# Designing an antibody against acylphosphatase

The target is a bacterial acylphosphatase: MTTVRILISGFVQGVGFRHFIKSNAQSLNLTGWVKNIPGGNVEANIQGDEKNIESLIALCKKGPFLSEVENIEVEKNNDSERFDKFEILK

The starting antibody Fv, numbered sequentially along each chain: VH: EVQLVESGGALVQPGRSLRLSCAASGFTFSKTGMHWVRQAPGKGLEWVSGIKAFNGMAGYADSVKGRFTISRDNAKNSLYLQVNSLRAEDTALYYCVKRNPGITVDGIKVLVMDYWGQGTLVTVSS VL: DIVMTQFPLSLPVTPGEPASISCRSSQSLVYDDELTQLDWYLQKPGQSPQLLIYLVSNRFSGVPDRFSGSGSGTDFTLKISRVEAEDVGVYYCMQSVDLYTFGQGTRLEIK

Modelled complex:
């Protein structure tokens, strides 16, 4: 059980990125959250099997078709908080 | 100045293939998403395919999926569309279109189709 | 697939008068609090399409301020406050939420 925080920058808001992440996270049995942050970036906190997290990050590097991803920062999260689902935060 | 010049359109029989080309200049091609949009004679606009600047990810309209292949050559500043198994309904003027990577709305980066070429005509007729 | 429907399909106008073109999508062009992905294009006679309005209401560079866009959800409007002869052509709305779909076009003509 691993938790990872990612920050996605580029042309990533207004292109369905949060729903792209949620859908793929659910398919990969991952929990956590995703949100748009001020300044145009997308932030996610992803919890689950490390190989599935790596798969989700690889999908995020591609992004939904309408996006252009310029960079992804990845950070392991030592927080012990547990998530039961993957949700979009406001 | 932005220029997009399409070529490769021709009159062909159904089931044949063509390779459409678009020569681009006046912008950084390698950082720009590109699209093909077509317009049948006397009809409206139909998006056909697009290819991202980064990673080359491609998307296709259902009407052409499996038959058309978009590609790009950043060294030649060129966009291509391989159009296979052509049908009468593929008859159209095919436009090369670029996305504008330099637009922001309230600090959020957005992508819009901002410049269109003159088109190259594909006619599929028996 | 998202279907884009324009009304009217043909719009004869007198020069100097306002014009209004409607565009309706078969489903919302907004995912939660994301930007609304609706653009407007003009194709003048014998020319390629050109971008007029992006994201509902933002005028593209060089577009006169007599053009304005509005709407939300599924219902959108392009307005021309005072039609000029150079405004003739076919106007298309386009969604970019699920790939790209254009409306069928509205032909603006001087009567």
């Amino acid at each position: 059980m691993t938790t990872v925080r990612i920050l996605i920058s580029g042309f990533v808001q207004g292109v369905g990125f949060r729903h792209f992440i949620k859908s793929n996270a659910q398919s990969l049995n991952l929990t956590g959250w995703v949100k748009n942050i001020p300044g145009g970036n997308v932030e996610a906190n992803i919890q689950g099997d490390e190989k599935n997290i790596e798969s989700l990050i690889a999908l995020c590097k591609k992004g939904p078709f309408l996006s252009e991803v310029e960079n992804i920062e990845v950070e392991k999260n030592n927080d012990s908080e547990r998530f039961d689902k993957f949700e979009i935060l406001k | 100045e932005v220029q997009l010049v399409e070529s490769g359109g021709a009159l062909v029989q159904p089931g044949r293939s063509l390779r459409l080309s678009c020569a681009a200049s006046g912008f950084t091609f390698s950082k720009t998403g590109m699209h093909w949009v077509r317009q049948a004679p006397g009809k409206g606009l139909e998006w056909v395919s697009g290819i991202k600047a980064f990673n080359g990810m491609a998307g296709y309209a259902d009407s052409v999926k499996g038959r058309f292949t978009i590609s790009r050559d950043n060294a030649k500043n060129s966009l291509y569309l391989q159009v296979n198994s052509l049908r009468a309904e593929d008859t159209a003027l095919y436009y090369c279109v670029k996305r504008n990577p330099g637009i922001t709305v309230d600090g959020i980066k957005v992508l819009v189709m901002d410049y269109w070429g003159q088109g190259t005509l594909v006619t599929v007729s028996s | 697939d998202i279907v884009m429907t324009q009304f009217p399909l043909s719009l004869p106008v007198t020069p100097g008068e306002p014009a209004s073109i409607s565009c309706r999508s078969s489903q919302s062009l907004v995912y939660d609090d994301e930007l609304t992905q609706l653009d407007w294009y003009l194709q003048k006679p014998g020319q390629s399409p050109q971008l007029l309005i992006y994201l509902v209401s933002n005028r593209f560079s060089g577009v006169p301020d007599r053009f304005s866009g509005s709407g939300s959800g599924t219902d959108f409007t392009l307005k021309i406050s005072r039609v000029e002869a150079e405004d003739v052509g076919v106007y298309y709305c386009m969604q970019s939420v699920d790939l790209y779909t254009f409306g069928q076009g509205t032909r603006l003509e001087i009567k």

All structures and binding effects here were computed, not measured.

## The Phe65 loop and Arg18

In the presence of heavy Gly50 to Lys and light Asp33 to Asn, predicted binding appeared diminished. Lys50 reached target Phe65 and hydrogen-bonded to its backbone, but neighbouring heavy Lys52 and Phe54 lost bonds to target Ser67 and Glu68. Neutral Asn33 also gave up the salt bridge to target Arg18. Either loss could have outweighed the gain.

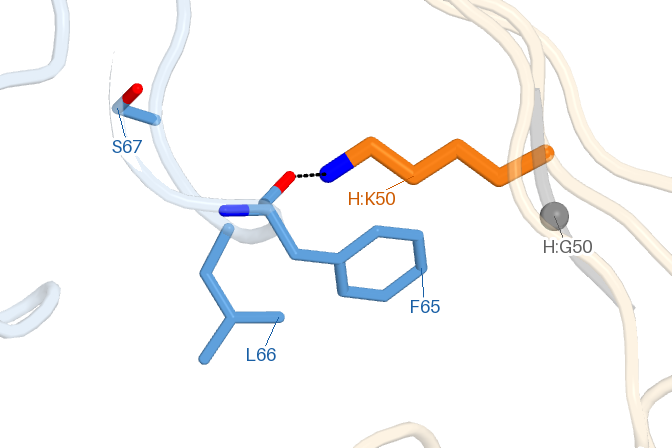
Heavy Gly50 to Lys beside target Phe65, Leu66 and Ser67, with the old side chain gray, the new one orange and the target blue. These views use one predicted model apiece and draw its polar contacts as dashes; a bond that most other predictions lack is treated as absent in the text.

Light Glu34 to Arg with light Leu99 to His was expected to weaken binding. Glu34 had paired with target Arg18 and bonded to the backbone of target Gly14, whereas Arg34 held no lasting contact. His99 still lay against target Phe65, so the likelier culprit was a positive charge facing another arginine.

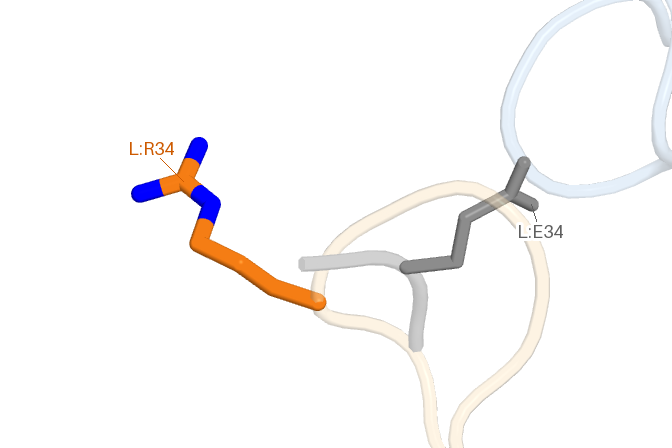
Light Glu34 to Arg, with the old binder overlaid on the new pose and no target residue near enough to draw.

Heavy Gly59 to Arg, light Tyr31 to Phe and light Leu99 to Phe sent predicted binding down against the running best, still the starting design. Phe31 spread from target Gly16 onto Gly14, Val15 and Leu66. Arg59 reached target Phe65, but Phe99 and heavy Trp47 lost touch with that ring, suggesting that added bulk disturbed its seat.

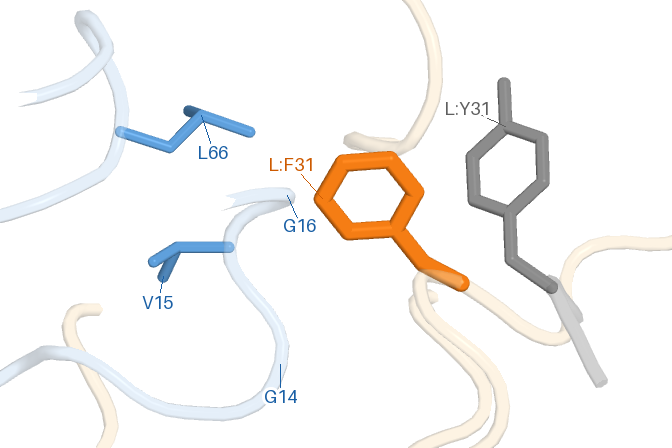
Light Tyr31 to Phe near target Gly14, Val15, Gly16 and Leu66, with the old binder overlaid on the new pose.

## Around Glu68 and Phe11

Under heavy Gly33 to Val, heavy Ala53 to Pro and light Asp33 to Leu, computed binding was far worse. The complex could not be modelled reliably, so any explanation is tentative. Ala53 had bonded to target Glu68 through its backbone, and proline has no amide hydrogen to donate. Leucine, meanwhile, could not form a salt bridge with target Arg18.

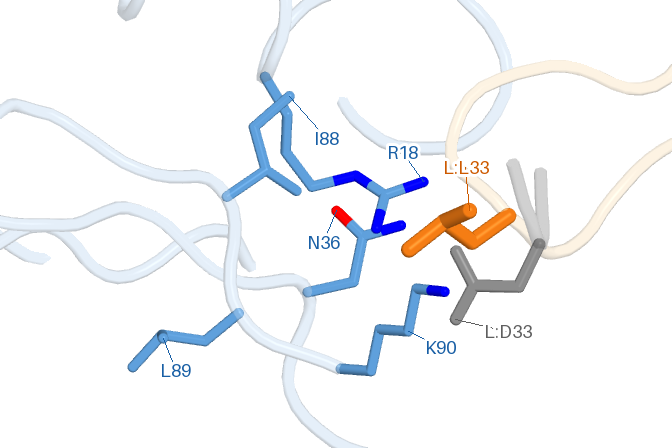
Light Asp33 to Leu, overlaid on the earlier design's pose, near target Arg18, Asn36 and Ile88.

With heavy Gly33 to Gln and light Tyr31 to Leu, predicted binding appeared essentially unaffected. Gln33 added a hydrogen bond to target Glu68, and Leu31 touched target Val15 as well as Gly16. However, heavy Arg99 and Lys109 lost their salt bridges to target Glu68 and Glu70. Gains and losses may have cancelled, and the starting design stayed.

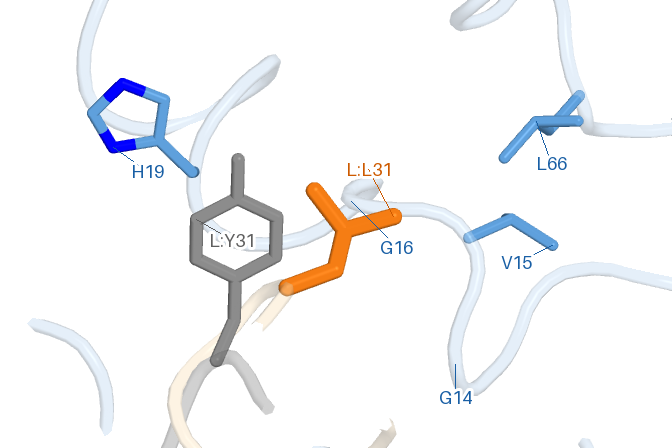
Light Tyr31 to Leu near target Val15, Gly16 and His19.

Heavy Arg99 to Glu, heavy Asn100 to Asp and light Val97 to Phe were expected to leave binding about as it was, and were not kept. Glu99 lost arginine's salt bridge to target Glu68 and its bond to the backbone of target Leu66. Position 100 stayed out of contact, and 97 still only grazed Leu66. Tolerating a charge reversal suggested that Arg99 mattered less than its contacts implied.

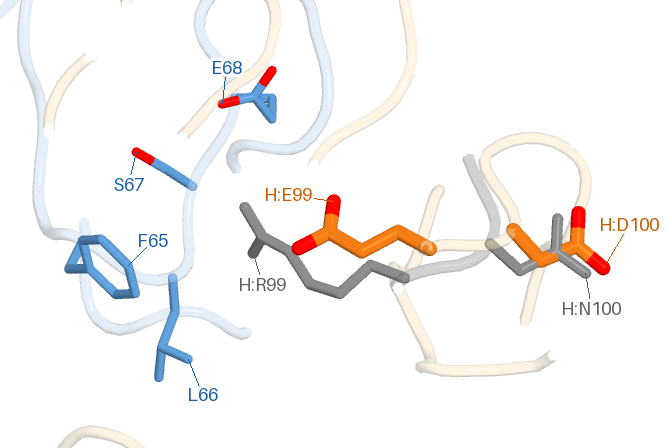
Heavy Arg99 to Glu and Asn100 to Asp near target Leu66 and Glu68.

Heavy Lys109 to Pro with light Val97 to Phe moved predicted binding up, and this mutant became the running best. Pro109 kept the contact with target Phe11 while giving up the salt bridge to target Glu70. Phe97 remained marginal at target Leu66. Proline may have stiffened the loop against the aromatic ring, though neither replacement was tested alone.

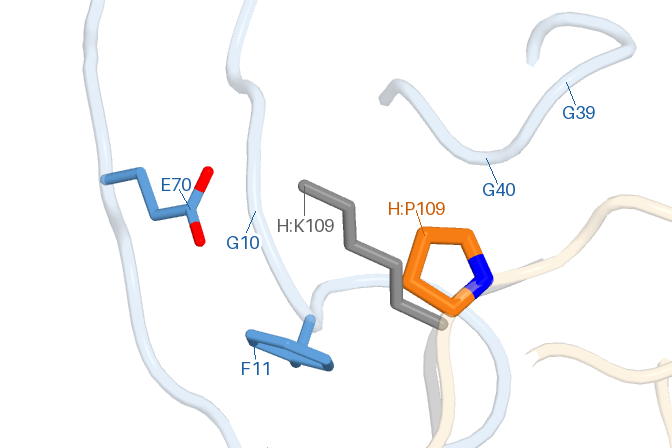
Heavy Lys109 to Pro near target Phe11 and Glu70.

Under heavy Leu111 to Ile, light Tyr31 to Phe and light Phe97 to Leu, modelled binding was worse. Ile111 retained target Phe11 but no longer reached Glu68, perhaps because isoleucine branches closer to the backbone. Phe31 traded target His19 for Val15, and Leu97 lost its faint contact with target Leu66.

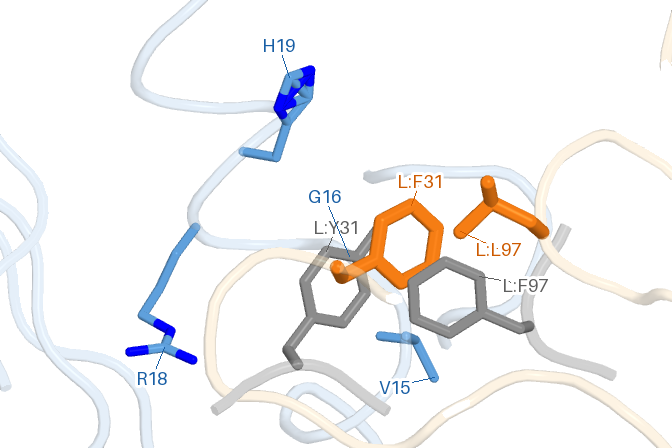
Light Tyr31 to Phe and Phe97 to Leu, with target Val15, Gly16, Arg18 and His19.

## Lys62, Gln13 and the aromatic rings

In the presence of heavy Asn55 to Asp, heavy Gly102 to Glu and light Gln37 to Arg, predicted binding appeared enhanced, and all three were carried forward. Asp55 exchanged a bond to the backbone of target Lys62 for close contact with that positively charged residue. Arg37 kept the bond to target Gly14's backbone and added one to Gln13's, a natural job for a long hydrogen-bond donor. Position 102 had no stable contact before or after.

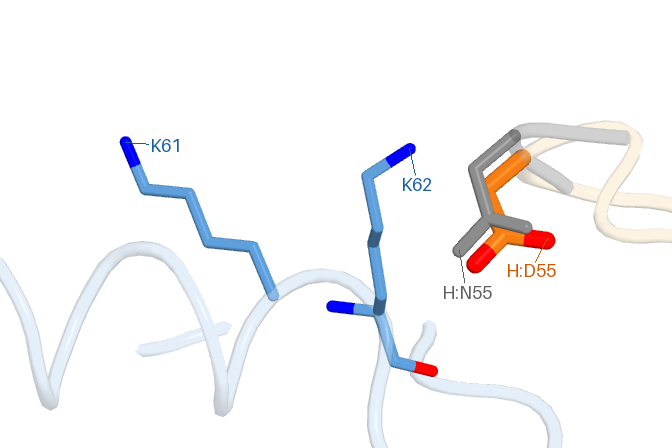
Heavy Asn55 to Asp beside target Lys61 and Lys62.

Heavy Gly50 to Asp, heavy Leu111 to Glu and light Leu99 to Glu were expected to weaken binding greatly. Glu111 still touched target Phe11 but put a negative charge beside target Glu68. Asp50 and Glu99 placed acids by the hydrophobic target Phe65, from which heavy His35 withdrew. Repulsion and the cost of burying charge probably both contributed.

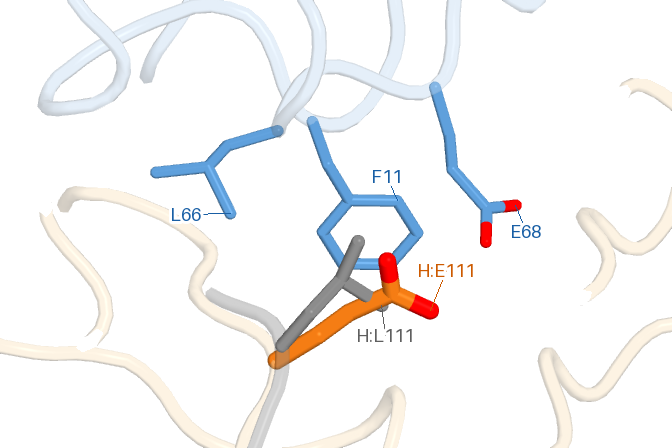
Heavy Leu111 to Glu near target Phe11, Leu66 and Glu68.

With heavy Gly59 to Leu and heavy Val110 to Phe, predicted binding fell below the running best. Leu59 reached target Phe65, while Phe110, like the valine, only skimmed Phe11, now also brushing Gln13 and Gly14. Heavy Asp55 and Pro101 lost target Lys62 and Phe11 respectively, so the larger side chains may have displaced existing contacts.

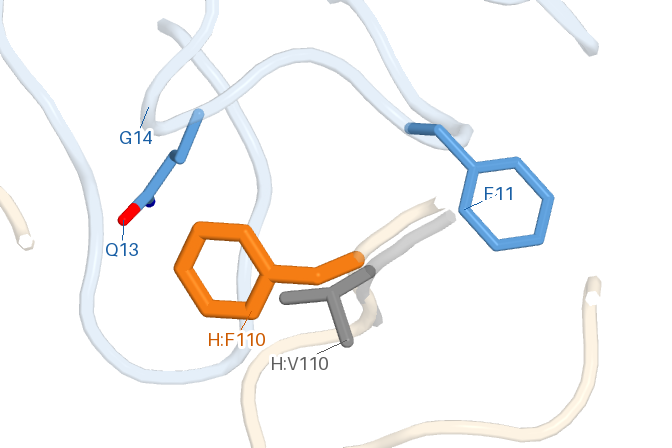
Heavy Val110 to Phe near target Phe11, Gln13 and Gly14.

Under heavy His35 to Val, Asp55 to Glu and Gly59 to Val, computed binding was worse. Val59 gained target Phe65, but Val35 lost it, as did heavy Trp47. Glu55 kept the negative charge yet only brushed target Lys61 and Lys62, hinting that length mattered as well as charge.

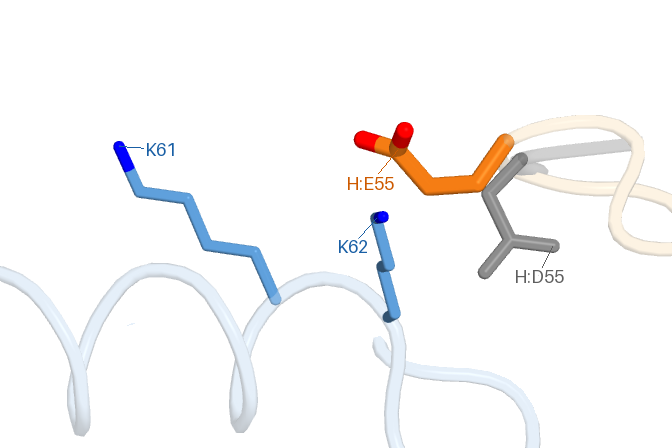
Heavy Asp55 to Glu beside target Lys61 and Lys62.

## The heavy-chain loops

In the presence of heavy Lys52 to Arg, Ile108 to Val and Leu111 to Ile, predicted binding appeared sharply diminished, conservative though all three were. Arg52 kept the backbone bonds to target Lys62, Pro64 and Ser67, but lost the Ser67 side chain and Glu68. Val108 no longer reached target Gly39 and Gly40, and Ile111 shifted from target Phe11 and Glu68 to Leu66. Exact shape seemed to matter here.

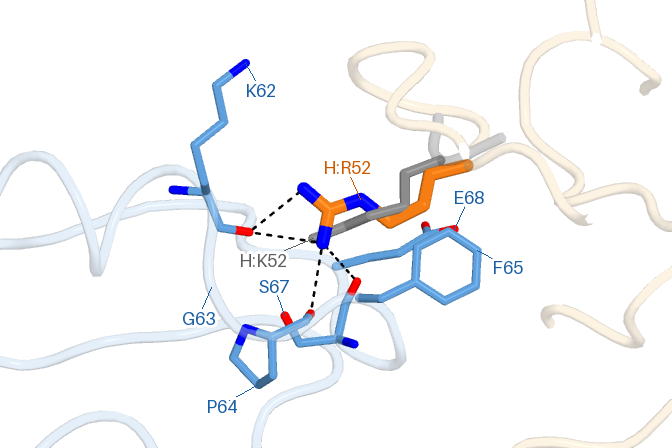
Heavy Lys52 to Arg along target Lys62, Pro64, Phe65, Ser67 and Glu68.

Heavy Arg99 to Met, heavy Ile108 to Asn and light Tyr100 to Ser were expected to weaken binding severely. All three positions lost their hold: Arg99 and Tyr100 on target Leu66, and Ile108 on target Gln13, Gly39 and Gly40. Since losing Arg99 had been tolerated earlier, swapping the two bulky hydrophobic residues for small polar ones was the likelier cause.

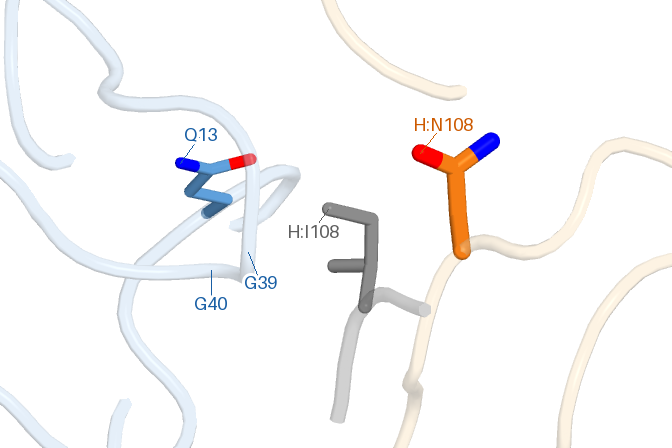
Heavy Ile108 to Asn near target Gln13, Gly39 and Gly40.

Heavy Gly50 to Leu, Lys52 to Thr and Asp55 to Trp took predicted binding far below the running best. Leu50 met target Phe65, and Trp55 moved from target Lys62 to Lys61 and Val69. Thr52 kept only its contact with target Glu68. It was probably too short to replace a lysine whose amino group tied together the target's backbone at Lys62, Pro64 and Ser67.

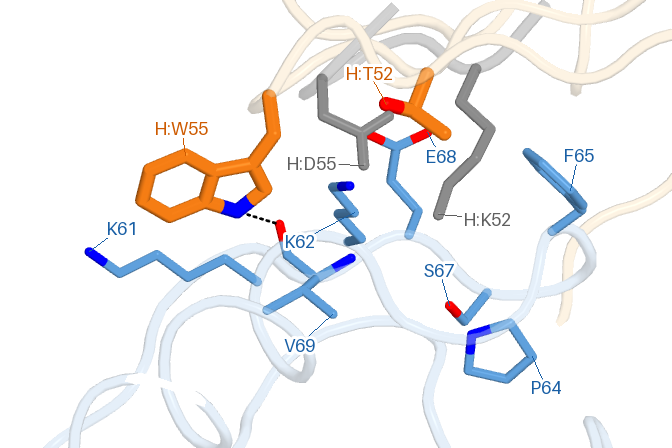
Heavy Lys52 to Thr and Asp55 to Trp near target Lys61, Lys62, Glu68 and Val69.

Under heavy Gly59 to Ala, heavy Pro109 to Leu and light Ser96 to His, modelled binding was much worse. Ala59 touched target Phe65 while heavy Trp47 lost it. Leu109 still met target Phe11, and position 96 stayed at the fringe of target Leu66. These modest shifts did not explain so large a drop, though losing proline's rigidity might have contributed.

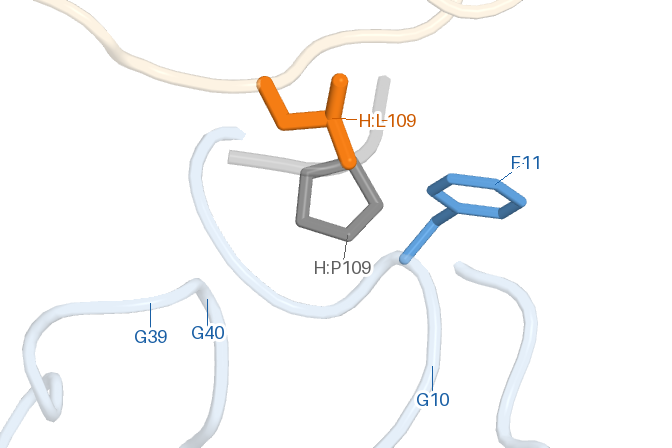
Heavy Pro109 to Leu near target Gly10, Phe11, Gly39 and Gly40.

With heavy Phe54 to Leu, Met57 to Gln and Arg99 to Leu, predicted binding appeared enhanced, and all three were kept. Leu54 preserved its backbone bond to target Glu68 and rested against Glu68 as well as Glu70. Gln57 left target Lys62 but stayed on Phe65, and its amide added a bond to the backbone of target Gly63 that methionine had not made. Leu99 lost the bond to target Leu66, again suggesting that arginine was dispensable.

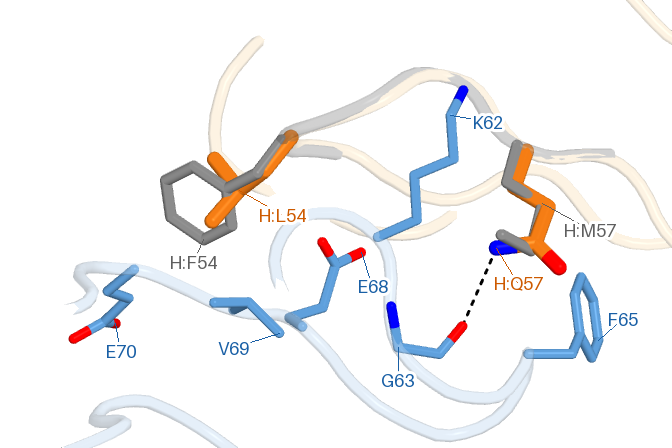
Heavy Phe54 to Leu and Met57 to Gln near target Gly63, Phe65, Glu68 and Glu70.

## The whole interface

That last mutant was the best overall, with a confidently modelled interface and far better predicted binding than the start. It carried heavy Leu54, Asp55, Gln57, Leu99, Glu102 and Pro109, plus light Arg37 and Phe97.

Its sequence: VH: EVQLVESGGALVQPGRSLRLSCAASGFTFSKTGMHWVRQAPGKGLEWVSGIKALDGQAGYADSVKGRFTISRDNAKNSLYLQVNSLRAEDTALYYCVKLNPEITVDGIPVLVMDYWGQGTLVTVSS VL: DIVMTQFPLSLPVTPGEPASISCRSSQSLVYDDELTRLDWYLQKPGQSPQLLIYLVSNRFSGVPDRFSGSGSGTDFTLKISRVEAEDVGVYYCMQSFDLYTFGQGTRLEIK

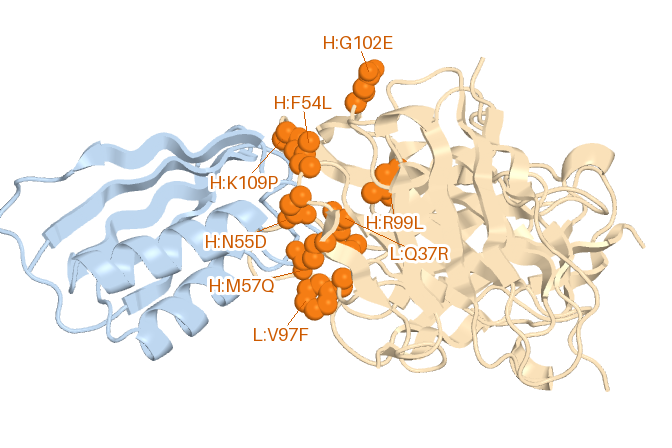
The final complex, with the target pale blue, the binder pale orange and side chains that differ from the start as orange spheres.

Because replacements came in groups, the lessons for single positions are inferences. The predictions favor a snug, uncharged seat for target Phe65, built from heavy His35, Trp47 and Gln57 and light Leu99, with light Tyr100 covering target Leu66. Along that loop, they favor lysine at heavy 52 to bond with the target's backbone, a short acid at heavy 55 beside target Lys62, and a backbone at heavy 53 and 54 free to bond with target Glu68.

Around target Phe11 and Gln13, they favor precisely shaped hydrophobic residues: heavy Ile108, Pro109 and Leu111. Target Arg18 appears to want acids at light 33 and 34, whereas salt bridges to target Glu68 and Glu70 seemed optional.

The predictions argue against acids beside target Phe65 or at heavy 111, removing the acids facing target Arg18, and enlarging heavy Gly50 or Gly59. Filling those two positions often added a contact with Phe65, but every mutant that did so was predicted to bind less well.